The target was a DUF4440 domain-containing protein: MNADEKAVADVLNQYEAALNASSTRAVMLLYADDGVFMPQHFQSSVGAEAIRSAYDIVFDAIQLTVKFAVQEIRQLSPDWVVARTNSAGSVKIHATGESKAEANQELFLFQKVAGTWKIARYAFSTTNPAAV

The starting binder was a nanobody, numbered sequentially along its chain: EVQLQASGGGLVQAGGSLRLSCAASRSSFKFFNQGWYRQAPGKQRELVASITTGGITNYPDSVKGRFAISRDNAENTVYLQMNSLKPEDTAVYYCNTRLINDVEFWGQGTQVTVSS

Computed backbone of the complex, before any changes:
Amino acid sequence: MNADEKAVADVLNQYEAALNASSTRAVMLLYADDGVFMPQHFQSSVGAEAIRSAYDIVFDAIQLTVKFAVQEIRQLSPDWVVARTNSAGSVKIHATGESKAEANQELFLFQKVAGTWKIARYAFSTTNPAAV
Amino acid sequence: EVQLQASGGGLVQAGGSLRLSCAASRSSFKFFNQGWYRQAPGKQRELVASITTGGITNYPDSVKGRFAISRDNAENTVYLQMNSLKPEDTAVYYCNTRLINDVEFWGQGTQVTVSS
């Protein structure tokens, strides 16, 4: 990996830590101001205010314990990097204390903004089998 | 914690209407998908209406054209308008909200009884 791809890998590590800490503040430091969060089955959250609100709601409802495995990091241009990951772990529901297994595949598009790599687009979909 | 309170059930004559509501406390519906389910005695719980964050609705054929789901994000409330009610609509009705990663929350049921 080149220096920019290594920097993006560090942002991915910080994102994992932010999720596991339930820290919306930490997540928002990693998103570009005009970033887009594209969760499976839901409309996109566009821009900082919508993204912050979405993560606040998620962290209020659940505790994530997840590990990301980088499958691919490829620089596309001086200011653009794509990353593909798998994740696995558990979701604990605050209201019930119940935990369930979680597994996803993720696509990240990173943009270099004022010398710092930021999440410009993030989408995920489950790798769990479909419910019968 | 997300807490859901369903209300509006009761006894109604066939052909009549009821409006169920489900209010959330301590959370915004803005980022959740919502649904109404029903369960009659001895039957499995079944979906009767769903609405996405983008306002896309879905209904099974058994209620399509008679039931309408709607959402008021300002009041954190989802509604089920039930028209042209039939005795076979008699069931306990539950509201459900779904967050990402298939995390679901269920409200207490409300009884709907449709007399012939």

Every structure and change in binding described here was predicted by computation, and none was measured.

## Mutant 1: R98K

The first swap, R98K, changed a residue in the binder's CDR3 loop that only grazed target F42. Predicted affinity was about the same, and the starting design remained the current lead. The mutant could not be placed on the target with confidence, but keeping a positive charge at so marginal a contact may have altered little.

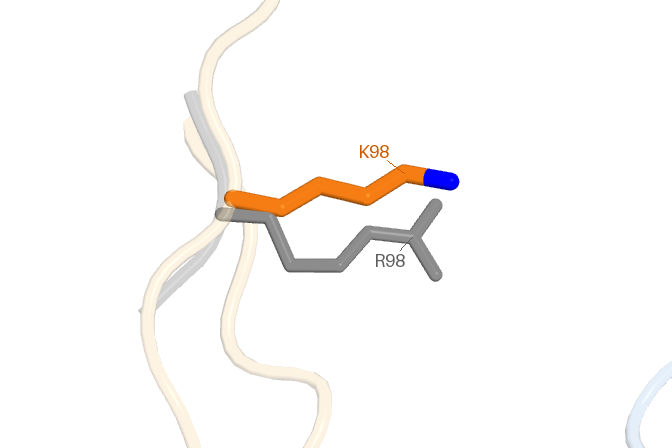
R98K is shown with no target residue near enough to draw; close-ups have the old side chain in gray, the new one in orange and any target residues in blue. These views use one predicted model apiece and draw its polar contacts as dashes; the description keeps to bonds found in a majority of the models.

## Mutant 2: F31W+N33K+I100M

In the binder's CDR1, F31 lay against target S53, A54 and I57, while N33 hydrogen-bonded to the backbone of target H41 and touched F42. In CDR3, I100 met target P39, F42 and V58. Changing all three, F31W+N33K+I100M underperformed in silico and was dropped. No reliable model of the complex emerged, so the loss could not be traced to one swap.

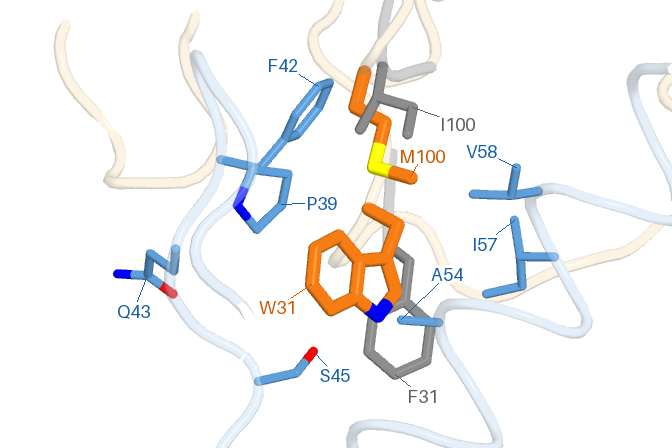
I100M and F31W are shown with target P39, F42, A54, I57 and V58.

## Mutant 3: F31W+N33D+R98Q

F31W+N33D+R98Q altered binder F31 on the helix bearing target I57, binder N33 at the backbone of target H41, and binder R98 near target F42. It was a poorer predicted binder than the current lead, and its placement was also uncertain. The bulkier tryptophan or the missing asparagine, both shared with the previous mutant, could have been responsible, but neither was isolated.

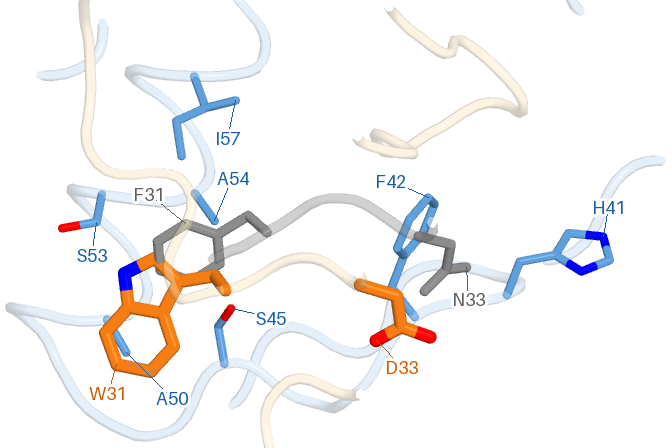
F31W and N33D are shown with target H41, F42, S53, A54 and I57.

## Mutant 4: N101L

N101L replaced a CDR3 asparagine that touched and hydrogen-bonded to target E102. Predicted affinity was far higher, and the mutant became the current lead. The leucine still lay against target E102 but also reached F124, and its backbone formed a hydrogen bond with target K100. Covering an aromatic surface with a nonpolar side chain was probably worth more than the lost polar bond, for which water would have competed.

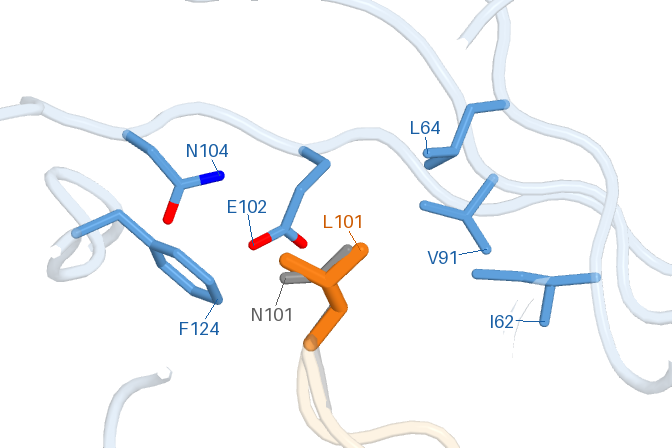
N101L is shown among target I62, L64, V91, E102, N104 and F124.

## Mutant 5: I100Y

The neighboring binder residue, I100, rested against target P39, F42 and V58. I100Y left predicted binding essentially unchanged and was not kept. The tyrosine retained those partners and added target F37 and A54, but binder F31 lost its own contact with A54. The larger ring seemed partly to take over surface that the binder already covered.

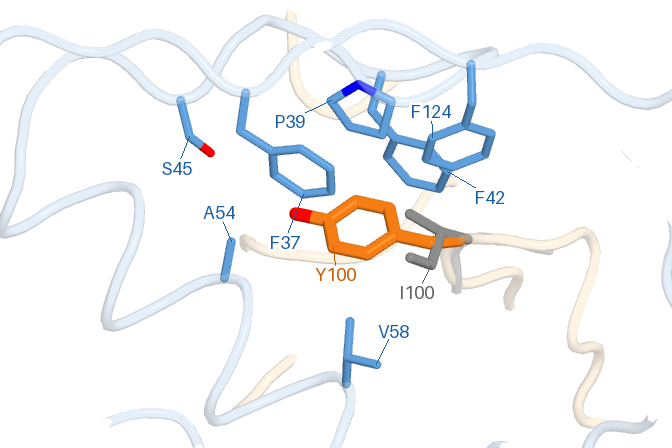
I100Y is shown with target F37, P39, F42, A54 and V58.

## Mutant 6: N33P

N33P put proline in place of the CDR1 asparagine that bonded to the backbone of target H41 and touched F42. The swap was predicted to destabilize the complex severely, and the current lead stood. No dependable structure was available to explain it. Proline has no hydrogen-bond donor and restricts the backbone, so it may have both removed the bond and distorted the binder's loop.

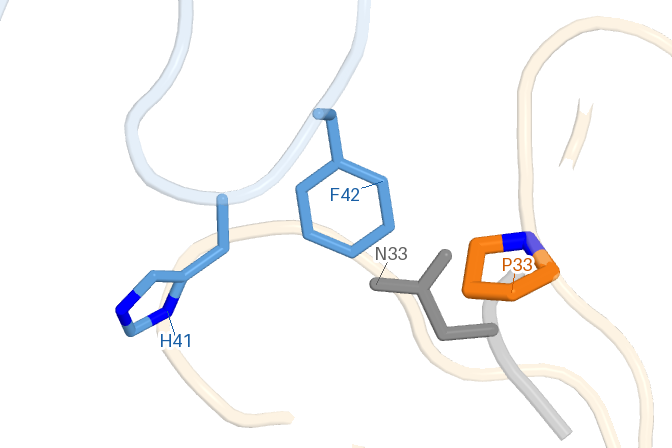
N33P is shown beside target H41 and F42.

## Mutant 7: F105M

F105M changed a ring at the end of the binder's CDR3 that leaned on target I93. The mutant underperformed in silico and was set aside. Methionine made only glancing contact with target I93, and binder F31 lost touch with target S53. A flexible chain probably covered the isoleucine less well than a broad, rigid ring.

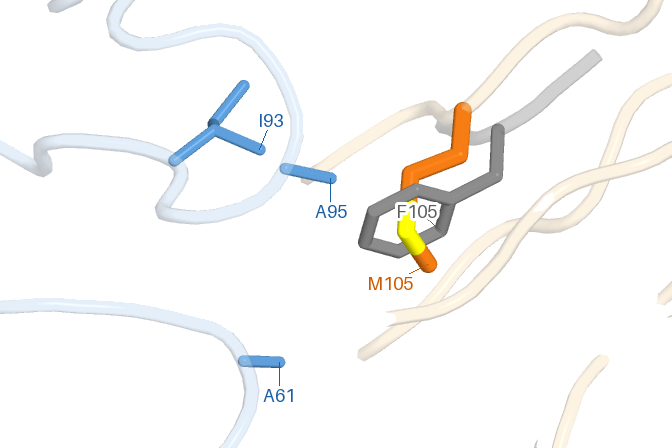
F105M is shown with target A61, I93 and A95.

## Mutant 8: N33D+L101Y+F105Y

In the current lead, binder N33 engaged target H41 and F42, binder L101 met target K100, E102 and F124, and binder F105 touched target I93. Together, N33D+L101Y+F105Y was predicted to diminish binding and was not carried forward.

Binder Y101 kept the leucine's contacts and added target V58, I62 and L64, while binder Y105 stayed on target I93. Binder D33 still touched target F42 but no longer bonded to H41. A charged aspartate cannot donate a hydrogen bond to a backbone carbonyl as asparagine can, which made N33D a plausible cause, though an unproven one.

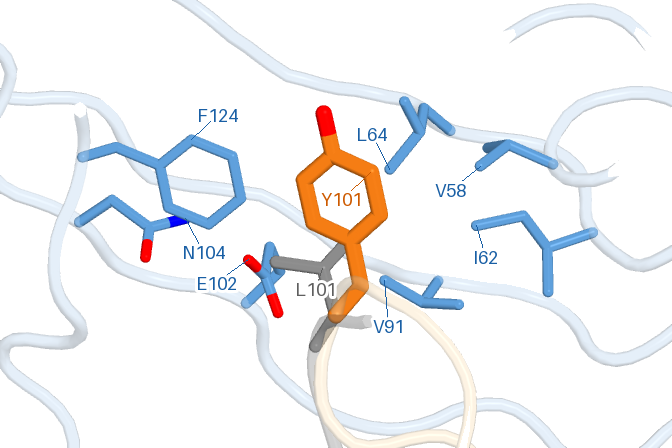
L101Y is shown among target V58, I62, L64, E102 and F124.

## Mutant 9: G54Q

G54Q gave a side chain to a CDR2 glycine that only brushed target Q43. The mutant performed on a par with the current lead in silico and was not adopted. The glutamine did settle against target Q43, but the contact may have been too modest to repay the ordering of a flexible side chain.

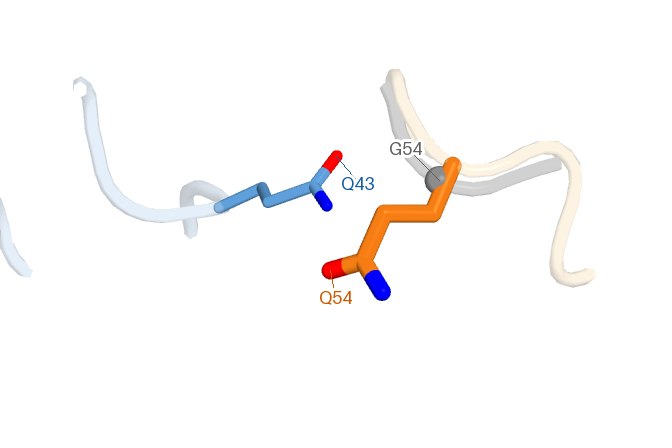
G54Q is shown beside target Q43.

## Mutant 10: T53F

Binder T53, also in CDR2, had bonded to the backbone of target Q43 in the starting design, but in the current lead it simply touched target F42. With T53F, predicted affinity was lower, so threonine stayed. The ring lay against target Q43 instead of F42, suggesting a poor exchange of an aromatic partner for a polar one to which its side chain could offer no hydrogen bond.

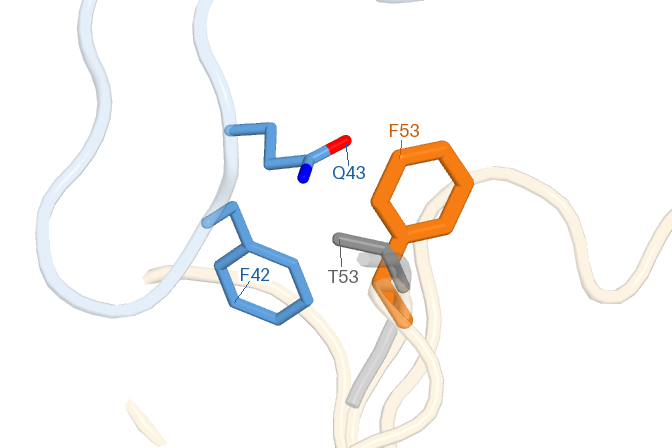
T53F is shown with target F42 and Q43.

## Mutant 11: D102T

D102T changed a CDR3 residue whose backbone hydrogen-bonded to target K100. The result was a poorer predicted binder, and it was discarded. Threonine scarcely reached the lysine, and the bond was gone. The aspartate may have helped through attraction to the lysine's positive charge or by favoring a suitable loop shape.

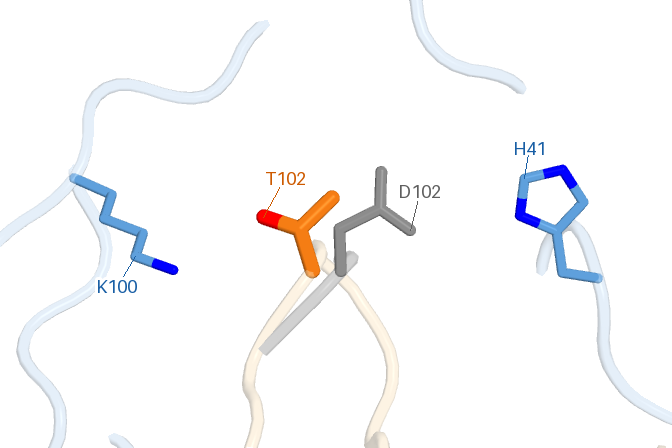
D102T is shown with target H41 and K100.

## Mutant 12: F31Y

F31Y added a hydroxyl to the CDR1 ring that rested on target S53, A54 and I57. Predicted affinity hardly moved, and phenylalanine was retained. Tyrosine touched the same residues, so the ring apparently did the work against this helix and the hydroxyl was merely tolerated.

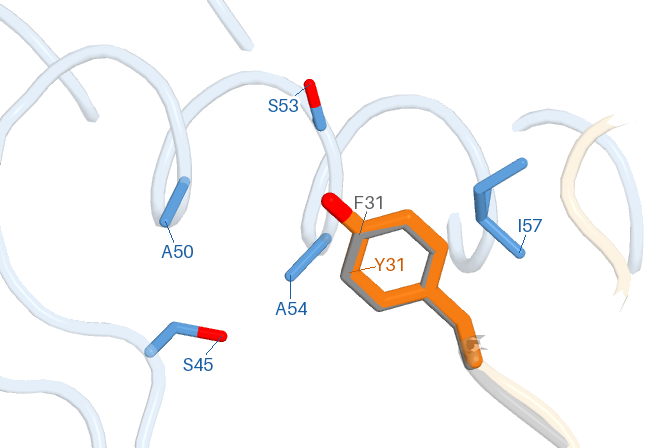
F31Y is shown with target S45, A50, S53, A54 and I57.

## Mutant 13: T53Q

T53Q replaced the CDR2 threonine that touched target F42. It was predicted to stabilize the complex, and it joined N101L in the current lead. Glutamine contacted both target F42 and Q43 and hydrogen-bonded to the backbone of the latter. Elsewhere, binder F31 exchanged target S53 for P39, and binder L101 lost contact with target E102. A longer polar side chain probably allowed this position to touch the ring and bond to the backbone at once, which neither threonine nor phenylalanine had done.

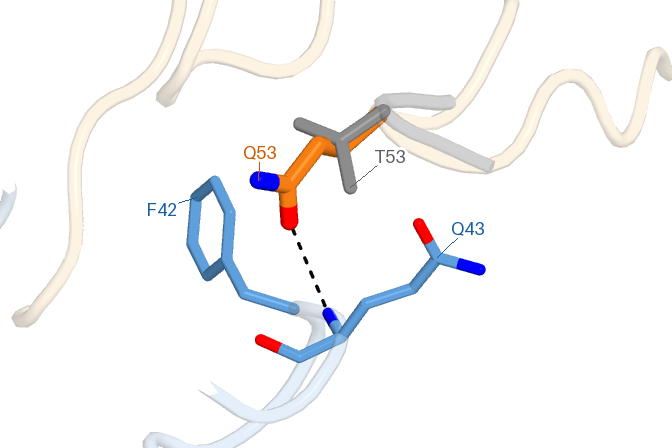
T53Q is shown with target F42 and Q43.

## Mutant 14: F105Y

F105Y, now made alone, modified the CDR3 ring that sat on target I93. It was predicted neither to boost nor to diminish binding appreciably, and the current lead was unchanged. Tyrosine kept that contact and added target A95, while binder L99 lost contact with target V58. Set beside the methionine result, this suggested that either aromatic ring could serve here.

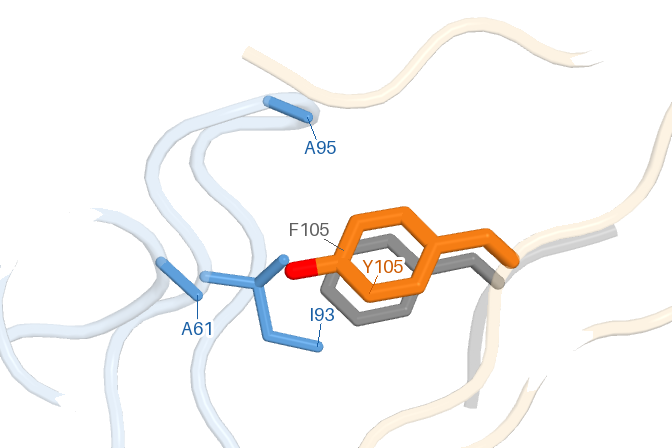
F105Y is shown with target A61, I93 and A95.

## Mutant 15: F29L+F32Y+L101Y

In the current lead's CDR1, F29 had no consistent contact with the target and F32 touched target I57, while L101 in CDR3 lay against target F124. F29L+F32Y+L101Y outperformed that design in silico and became the current lead.

Binder L29 still had no regular partner, and binder Y32 remained on target I57. Binder Y101 spread across target V58, I62, L64, E102 and F124, with a backbone hydrogen bond to target K100. Nearby, binder I100 gained target F37, binder F31 regained target S53 but lost P39 and A54, and binder L99 lost target V58.

Better filling of a largely nonpolar patch by Y101 was the likeliest explanation, although the CDR1 swaps could have contributed. L101Y had also been present in the underperforming mutant 8, where N33D may have masked a benefit, but it was never tested alone.

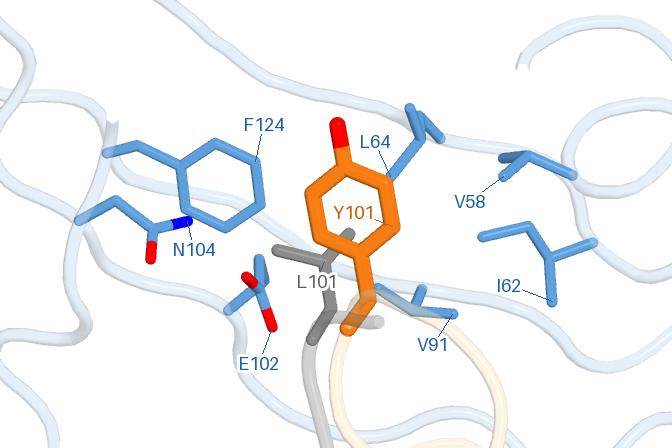
L101Y is shown among target V58, I62, L64, V91, E102, N104 and F124.

## Mutant 16: Q53T

Q53T restored threonine where the binder's glutamine touched target F42 and bonded to the backbone of Q43. The reversal was predicted to diminish binding, so glutamine stayed. Threonine kept the contact with target F42 but lacked the hydrogen bond, supporting the inference that this bond accounted for glutamine's advantage.

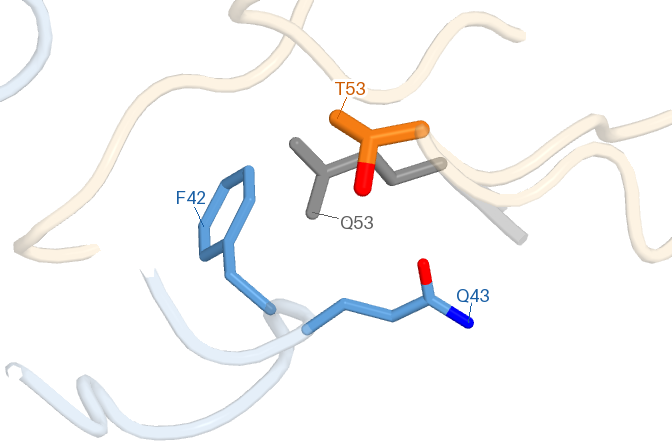
Q53T is shown with target F42 and Q43.

## Mutant 17: D102L

D102L placed a nonpolar side chain on the CDR3 residue whose backbone bonded to target K100. Predicted affinity was lower than that of the current lead, and the swap was not kept. This time the backbone bond survived, so its loss could not explain both the leucine and the threonine results. Both swaps removed a negative charge near the target lysine, which offered a more consistent, if indirect, explanation.

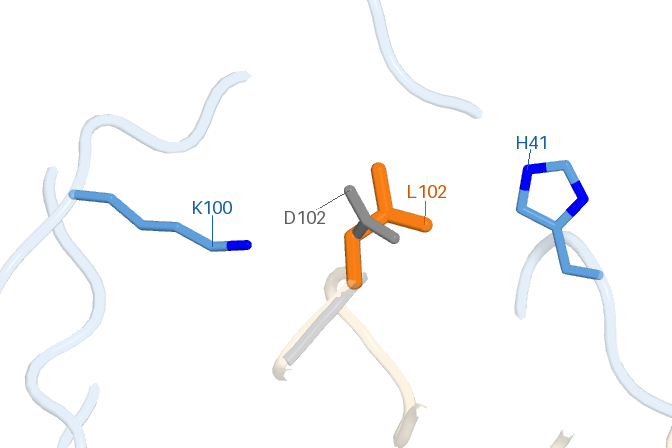
D102L is shown with target H41 and K100.

## The resulting design

The best design overall was mutant 15, a far better predicted binder than the start, with a confidently modelled interface. Relative to the starting nanobody it carried F29L+F32Y+T53Q+N101Y.

Its sequence was: EVQLQASGGGLVQAGGSLRLSCAASRSSLKFYNQGWYRQAPGKQRELVASITQGGITNYPDSVKGRFAISRDNAENTVYLQMNSLKPEDTAVYYCNTRLIYDVEFWGQGTQVTVSS

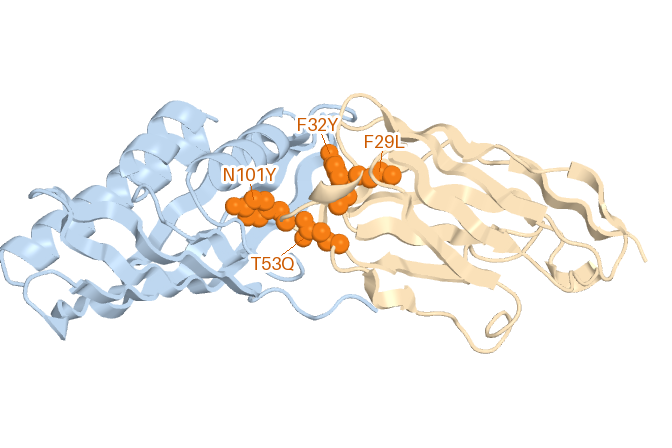
The whole final complex is shown with the target in pale blue, the binder in pale orange and the side chains that differ from the start as orange spheres.

## What the target favored

The predictions favored a largely hydrophobic CDR3 at the center of the interface. The largest computed gain came from replacing asparagine with leucine at binder position 101, and the best design had tyrosine there, covering target V58, I62, L64 and F124. Beside it, binder I100 lay on the patch around target F37, P39 and F42, where a larger ring brought no advantage. Binder V103, never varied, met target I62 and I93. Aspartate was preferred at binder position 102, near target K100, and an aromatic ring at binder position 105.

Around this core, the favored design set aromatic rings at binder positions 31 and 32 against the helix bearing target I57. It also used amide side chains, binder N33 and Q53, to hydrogen-bond to the target backbone at H41 and Q43, on either side of F42.

The predictions argued most strongly against proline at binder position 33, and more tentatively against charged residues there, which were tried only in combination. They also disfavored phenylalanine or a return to threonine at binder position 53, threonine or leucine at 102, and methionine at 105. Extra contact alone, as with I100Y, G54Q or F105Y, was not enough to raise predicted affinity.